# Side-chain swaps in a minibinder against a CheW-like domain-containing protein

The target was a CheW-like domain-containing protein from unclassified Gemmatimonadota.

Target sequence, possibly one domain of the protein: MNTNEQVLRLVTFGVGNASYAADIACVERVLRHEGVHAIPGMPSWMEGVIAYQGRVVPVVDLRRRFGLAERSGGAGGRLLVFTWGDDAIAAAVDRVVDVRTIAPGELAPPPRLASGPSAAFLRGMVRQGEAMVVVLDPMRLLSDEEQASLHDCIDAPAVEAADGRAPDA

Starting binder sequence: NKKEELKRVASDYKEELRIMEIKVEAILNILREYLGDELSEEEYDRIEDGLYSEKMREIIARYSSEELKAIVKSIVKKLQ

Modelled complex:
């Protein structure tokens, strides 16, 4: 029987006054936003990095990525850690709201003329009352060039050890 | 075959853990809505830690997000 059309479970979250969503299958963790290690020279929407389970995970500030007004010094917010290939990426959001289950037909495709700051990251739209909630694709939070740069930084080979001293046994 | 079944079971378990985290967020959102700055951030953090206790995890797992929201709203309204 191949009527196992799966419902789609979306995590809804707030960025500014707007609500967004992402597939729960893409979410690895929800963390308190307790600050990040800033990296000089990165774009303003790249807040920095966190150490997470032995990995260095980049943190995208969605308020800044979407061009919204800056509000907080980091208190009270959350980090959504998304699975991102073999790596992870985190999004700084104002709050994580709920899980919403939808039928596949409820996910409207992206508008052809979608515009605005979230359009590049759009997977689709879902109705919530009078409004449409933007469903994001976390894999699109970075461009191909940005992904390559992060992989180079994370996977950069160690500079050759200069001391040359073998450890005593 | 068995390997594929184990992957499916592991994936379902991971999804349940994610749902648990989101239920906790829903509870905290209700608490912040009703209590606001009556609690400090430290107090909200302690409540969050308590919601992840073994006993609370079992309770939260039994109820839907909608049921939990209704329960928490009822509790906080009695406190006001």
């Amino acid at each position: 029987m191949n009527t196992n059309e799966q419902v789609l479970r979306l995590v809804t979250f707030g960025v500014g006054n707007a609500s967004y969503a992402a597939d729960i299958a893409c979410v690895e963790r929800v963390l308190r936003h307790e600050g990040v290690h800033a990296i000089p020279g990165m774009p303003s929407w790249m807040e920095g990095v966190i150490a997470y389970q032995g990995r260095v995970v980049p943190v995208v500030d969605l308020r800044r990525r979407f061009g919204l007004a800056e509000r907080s010094g980091g208190a009270g917010g959350r980090l959504l850690v998304f699975t991102w290939g073999d790596d992870a990426i985190a999004a700084a959001v104002d709050r994580v709201v709920d899980v919403r289950t939808i039928a596949p037909g409820e996910l409207a495709p992206p508008p052809r003329l979608a515009s605005g700051p979230s359009a590049a990251f759009l997977r689709g739209m879902v109705r919530q009352g009078e409004a449409m909630v933007v469903v994001l694709d976390p894999m699109r939070l970075l461009s191909d060039e940005e992904q390559a740069s992060l992989h180079d930084c994370i996977d950069a080979p160690a500079v050759e050890a200069a001391d040359g001293r073998a450890p005593d046994a | 075959n068995k390997k594929e079944e184990l992957k499916r079971v592991a994936s379902d378990y991971k999804e349940e853990l994610r749902i648990m985290e989101i239920k906790v967020e829903a509870i905290l959102n209700i608490l912040r809505e009703y209590l606001g700055d009556e609690l400090s951030e430290e107090e909200y953090d302690r409540i969050e830690d308590g919601l992840y206790s073994e006993k609370m995890r079992e309770i939260i797992a039994r109820y839907s997000s909608e049921e939990l929201k209704a329960i928490v709203k009822s509790i906080v309204k009695k406190l006001q």

All structures and changes in binding described here were predicted, not measured.

## Trial 1: E to D at position 25

With the starting design as the template, swapping E to D at position 25 sharply lowered predicted affinity. E25, on the binder's first helix, had lain against the target's V30, R78 and V96 and formed a salt bridge with R78. The variant could not be placed reliably on the target. Aspartate keeps the charge but is one methylene shorter, so reach probably mattered.

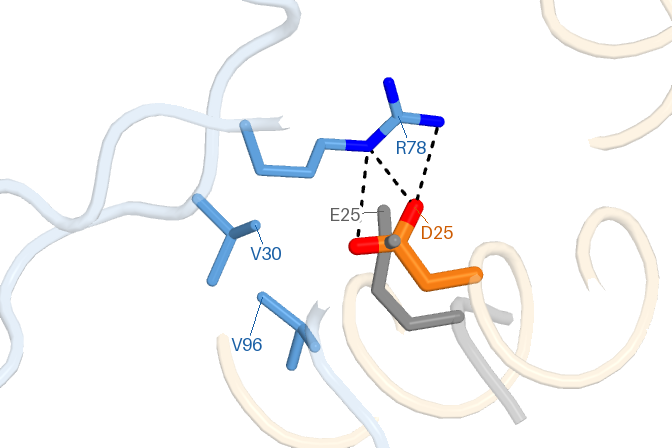
E to D at position 25 beside the target's V30, R78 and V96, with the old side chain gray, the new one orange and target residues blue. Dashes in these pictures mark polar contacts in a single prediction; only those that persist from model to model count as bonds in the text.

## Trial 2: I to A at position 22, D to E at position 49

This trial paired I to A at position 22 with D to E at position 49, and predicted binding was greatly diminished. I22, on helix 1, had rested on the target's V11, D98 and V99, while D49, on helix 2, had a salt bridge to the target's R32. No dependable pose emerged. Alanine gives up hydrophobic bulk and glutamate moves the charge outward, and either could have been responsible.

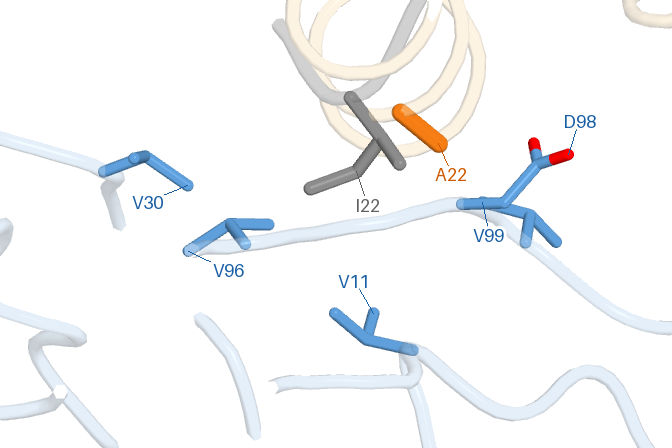
I to A at position 22, overlaid on the template's pose near the target's V11, D98 and V99.

## Trial 3: I to H at position 22, L to N at position 28

With I to H at position 22 and L to N at position 28, the binder likely ranked far below the template. Its position on the target became uncertain. Histidine brought a polar ring to a site lined largely by valines. L28 had only grazed the target's R78, but asparagine favors helices less than leucine and might have unsettled helix 1. The two effects could not be separated.

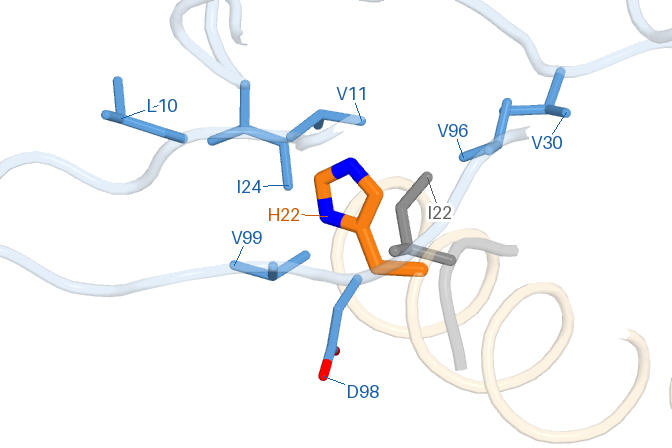
I to H at position 22, superimposed on the template's pose near the target's V11, V96, D98 and V99.

## Trial 4: D to E at position 49, V to I at position 72

The swaps were D to E at position 49 and V to I at position 72, together predicted to be strongly destabilizing for binding. There was no trustworthy pose to inspect. V72, on helix 4, had made no lasting contact with the target, so suspicion fell on the salt bridge from D49 to the target's R32. Still, a larger residue at 72 could have disturbed the binder's own packing.

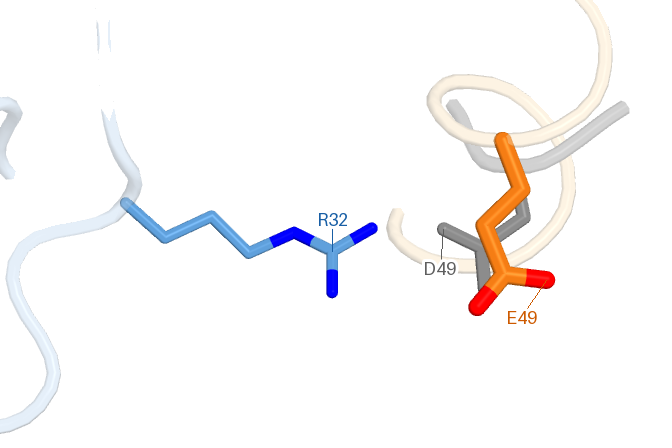
D to E at position 49, set on the template's pose beside the target's R32.

## Trial 5: I to M at position 22

Relative to the template, I to M at position 22 steeply reduced predicted affinity. This swap alone left the binder without a convincing pose. Methionine is hydrophobic and similar in volume to isoleucine, but longer, unbranched and more flexible. I inferred that the surface around the target's V11, D98 and V99 selected for shape as well as hydrophobicity.

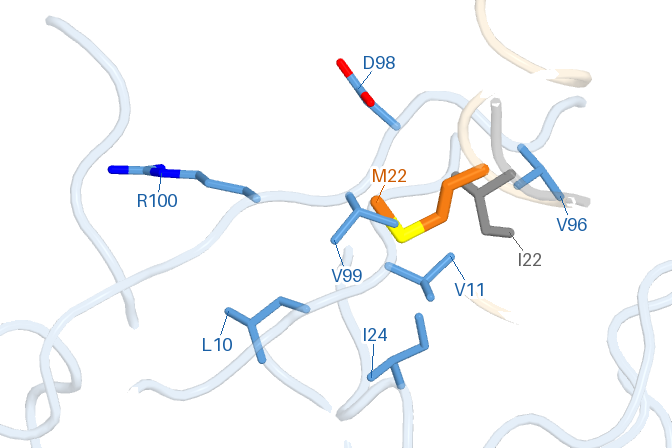
I to M at position 22, overlaid on the template's pose near the target's V11, D98 and V99.

## Trial 6: E to Q at position 25, D to N at position 45

Here the swaps were E to Q at position 25 and D to N at position 45, and predicted binding was enhanced. Q25 still lay against the target's V30, R78 and V96, with a hydrogen bond to R78 replacing the salt bridge. N45, on helix 2, made the same exchange at the target's R32, keeping its packing and backbone hydrogen bond. The binder's own R32 also came near the target's R78, a like-charge approach that was evidently tolerated.

Amides preserve the shape of the acids and cost less to remove from water, which may have helped, although neither swap was tested alone. This variant became the template.

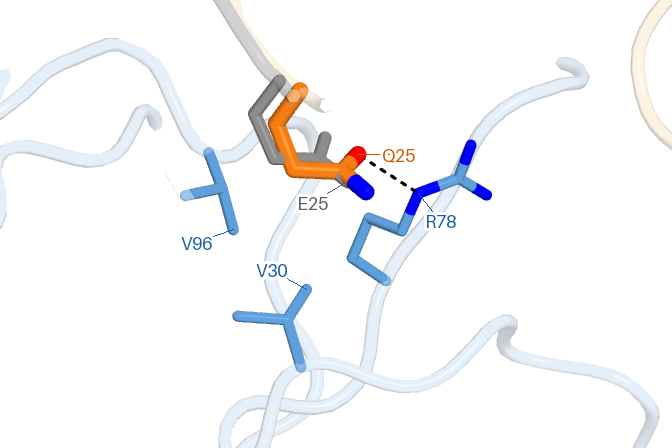
E to Q at position 25, with the target's V30, R78 and V96.

## Trial 7: Q to D at position 25, L to Y at position 28

Carrying Q to D at position 25 and L to Y at position 28, the binder was predicted to fall far below the template. It had no reliable pose. As in trial 1, aspartate may have been too short to span the target's V30, R78 and V96. A bulky tyrosine, where leucine had merely brushed the target's R78, could also have contributed.

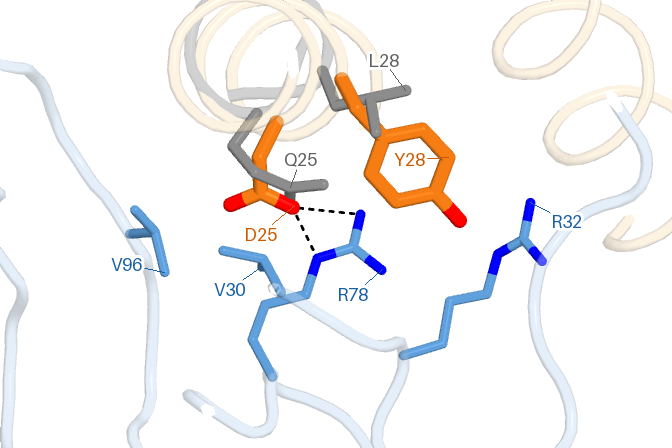
Q to D at position 25 and L to Y at position 28, near the target's V30, R32, R78 and V96.

## Trial 8: N to G at position 45

The swap of N to G at position 45 was computed to destabilize binding. The backbone hydrogen bond to the target's R32 survived, but the side-chain hydrogen bond and packing were gone. That suggested the asparagine side chain was doing useful work, though glycine may also have loosened helix 2.

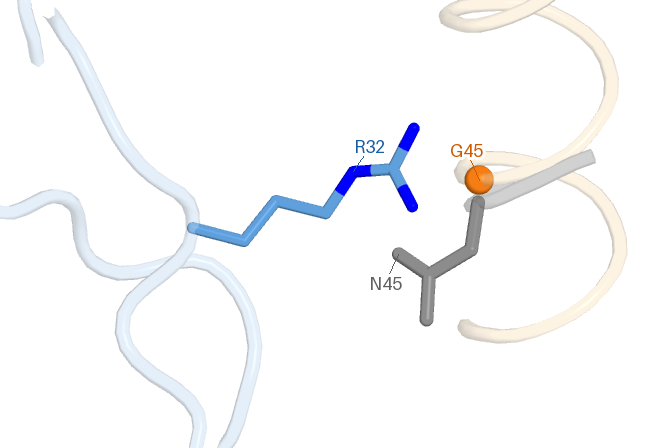
N to G at position 45, beside the target's R32.

## Trial 9: R to V at position 18

Against the template, R to V at position 18 raised predicted affinity. R18, on helix 1, had hydrogen-bonded to the backbone of the target's I24 and V27 and leaned on those residues and A25. Valine gave up the hydrogen bonds and nestled against the target's I24, V27 and E28. Nearby, the binder's E21 gained packing on the target's V30, while I22 lost touch with the target's V96.

A compact hydrophobic group probably suited this patch better than a long, charged one that had to be immobilized and partly desolvated. The variant became the template.

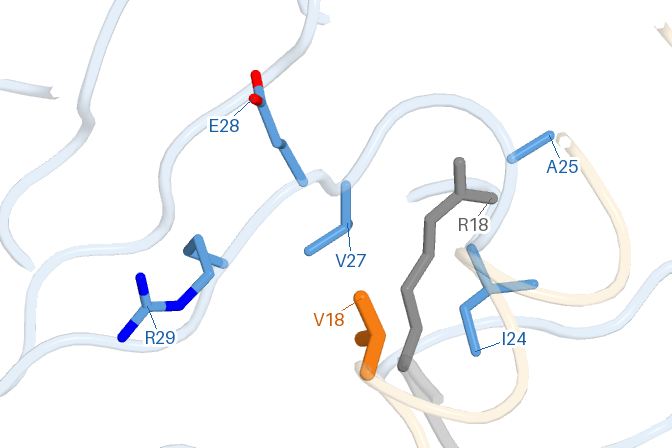
R to V at position 18, with the target's I24, A25, V27 and E28.

## Trial 10: K to R at position 14, I to V at position 22

Next came K to R at position 14 with I to V at position 22, which improved modelled binding. K14, on helix 1, had only skimmed the target's A25, V27, E28 and T83, whereas R14 settled against the acidic E28. V22 kept the target's D98 and V99 and traded V11 for V96.

Valine retains isoleucine's beta branch, which alanine, histidine and methionine lack, so a compact branched shape may have been what this site needed. The gain belonged to the pair, and both swaps entered the template.

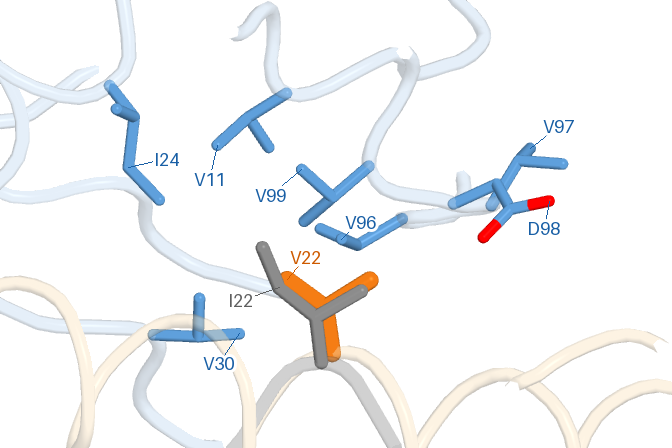
I to V at position 22, with the target's V11, V96, D98 and V99.

## Trial 11: Q to W at position 25

With Q to W at position 25, the binder was expected to rank far beneath the template. Tryptophan lay on the target's R78, R95 and V96, but lost the contact with V30 and the hydrogen bond to R78. The binder's N29 also lost its hydrogen bond to the target's V96 backbone, and its E41 left the target's A75. The large ring seemed to have shifted the binder, and new packing between its I19 and the target's V99 did not compensate.

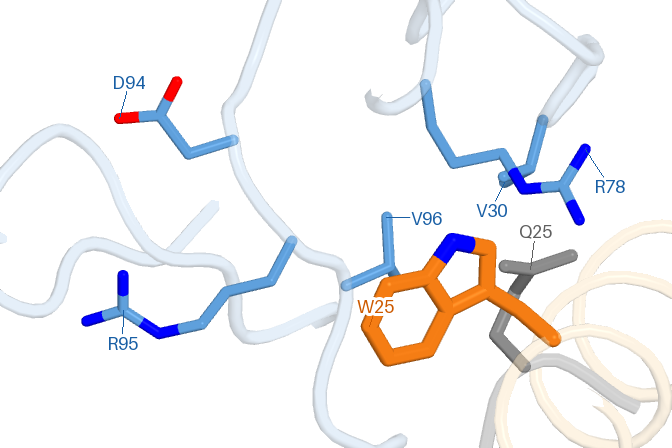
Q to W at position 25, with the target's V30, R78, R95 and V96.

## Trial 12: I to Y at position 19, K to E at position 55

The combination of I to Y at position 19 and K to E at position 55 was roughly neutral for predicted binding. I19, on helix 1, had touched the target's I24, and tyrosine reached its V99 instead. Position 55, on helix 3, had no persistent target contact either way.

The binder's E16 gained a salt bridge to the target's R9, and E15 and V22 picked up the target's A25 and V11, respectively. Meanwhile, N45 lost its backbone hydrogen bond to the target's R32. These changes may have cancelled out, and the template stayed.

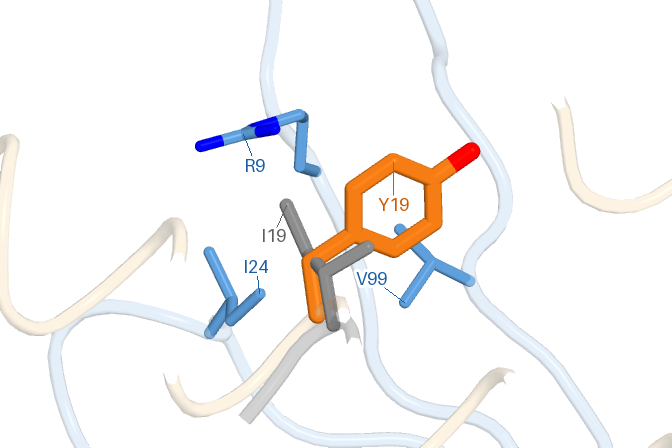
I to Y at position 19, with the target's R9, I24 and V99.

## Trial 13: N to S at position 1

Swapping N to S at position 1 left predicted affinity near the template's level. Neither residue engaged the target steadily from this terminal loop, so a small polar exchange presumably had little to alter. The swap was not kept.

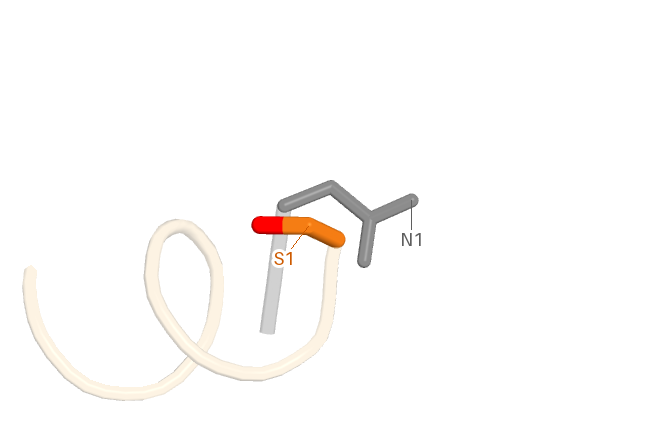
N to S at position 1, with no target residue close enough to draw.

## Trial 14: R to A at position 14, N to Q at position 45

This trial combined R to A at position 14 with N to Q at position 45, and predicted binding was weakened. Alanine no longer reached the target's E28. Glutamine still touched the target's R32, but without the side-chain or backbone hydrogen bond, perhaps because its extra length misplaced the amide. V22 gained contact with the target's V11, yet losses at either swapped position, or both, apparently outweighed it.

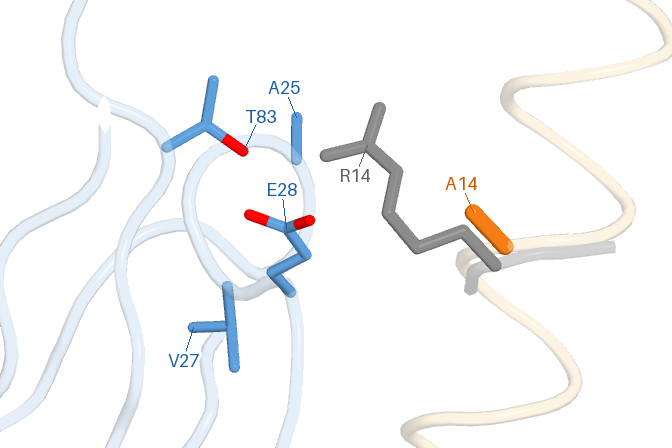
R to A at position 14, with the target's A25, V27, E28 and T83.

## Trial 15: A to L at position 26, E to Y at position 41

With A to L at position 26 and E to Y at position 41, the binder likely ranked alongside the template. On helix 1, A26 had brushed the target's V97, and leucine only grazed V97 and D98. On helix 2, tyrosine rested on the target's A75 as glutamate had. Both positions looked peripheral, and neither swap was carried forward.

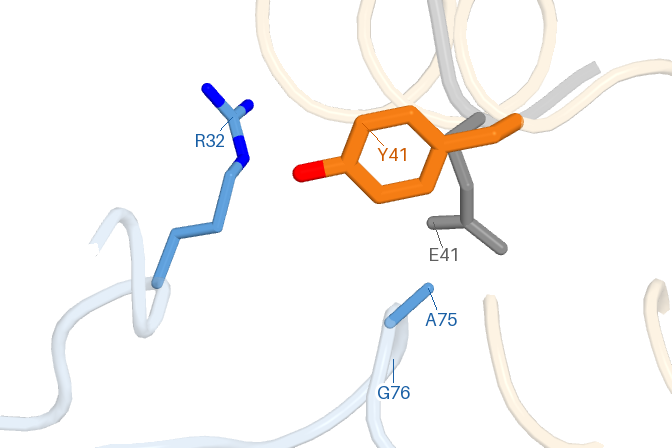
E to Y at position 41, with the target's R32, A75 and G76.

## Trial 16: V to W at position 22, D to E at position 49

The swaps V to W at position 22 and D to E at position 49 were predicted to destabilize binding severely. Tryptophan kept valine's partners, extended to the target's V11, V30, L80 and V97, and hydrogen-bonded to the T12 and D98 backbones. However, the binder's E21 lost both its salt bridge to the target's R29 and its hydrogen bond to the V30 backbone. V18 left the target's E28, and E49 made no steady contact.

The ring may have pried helix 1 out of position. But every variant containing E49 had fared far worse in the predictions, always with a second swap, so the blame could not be assigned.

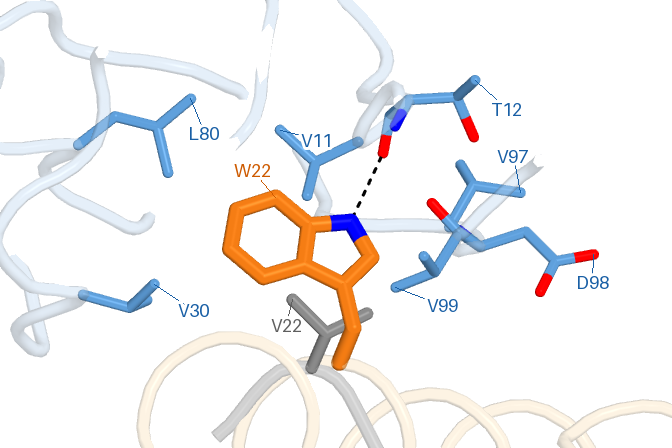
V to W at position 22, with the target's V11, T12, V30, L80, V97, D98 and V99.

## The best design

The template from trial 10 was the best overall, with a confidently modelled interface and predicted binding far better than the start. It carried K to R at position 14, R to V at position 18, I to V at position 22, E to Q at position 25 and D to N at position 45.

Final binder sequence: NKKEELKRVASDYREELVIMEVKVQAILNILREYLGDELSEEEYNRIEDGLYSEKMREIIARYSSEELKAIVKSIVKKLQ

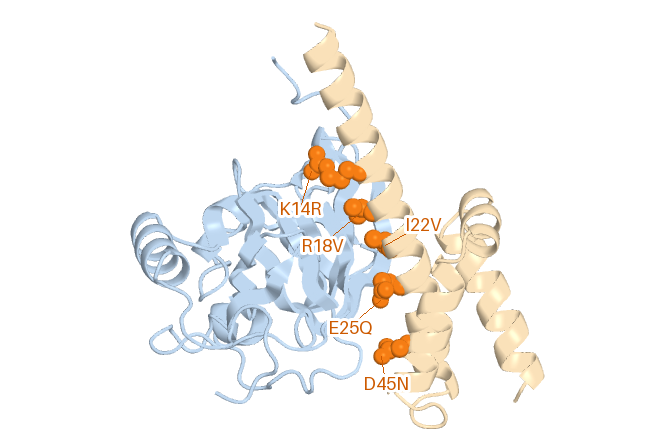
The final complex, with the target pale blue, the binder pale orange and side chains that differ from the start as orange spheres.

## What this target wants from a binder

The predictions favored compact, branched hydrophobic residues in the middle of helix 1: valine at 18 against the target's I24, V27 and E28, and valine or isoleucine at 22 against its D98 and V99. Position 25 seemed to need a polar side chain of glutamine's length to reach the target's R78. The best design also had arginine at 14 against the target's E28, and asparagine at 45 and aspartate at 49 on the target's R32.

Other polar contacts were never varied, so their worth was untested. The binder's E15 and E21 paired with the target's R9 and R29, and its E48 with the target's R32 and R78. Its N29 bonded to the target's V96 backbone, and its S65 and K69 met the target's D98.

The predictions argued against methionine at 22, aspartate or tryptophan at 25, and glycine at 45. Alanine, histidine or tryptophan at 22, alanine at 14, glutamine at 45 and glutamate at 49 were suspect, though seen only in pairs. The swaps tried at 1, 19, 26, 41 and 55 made little predicted difference. Overall, the models favored side chains that fitted this surface over larger ones that touched more of it.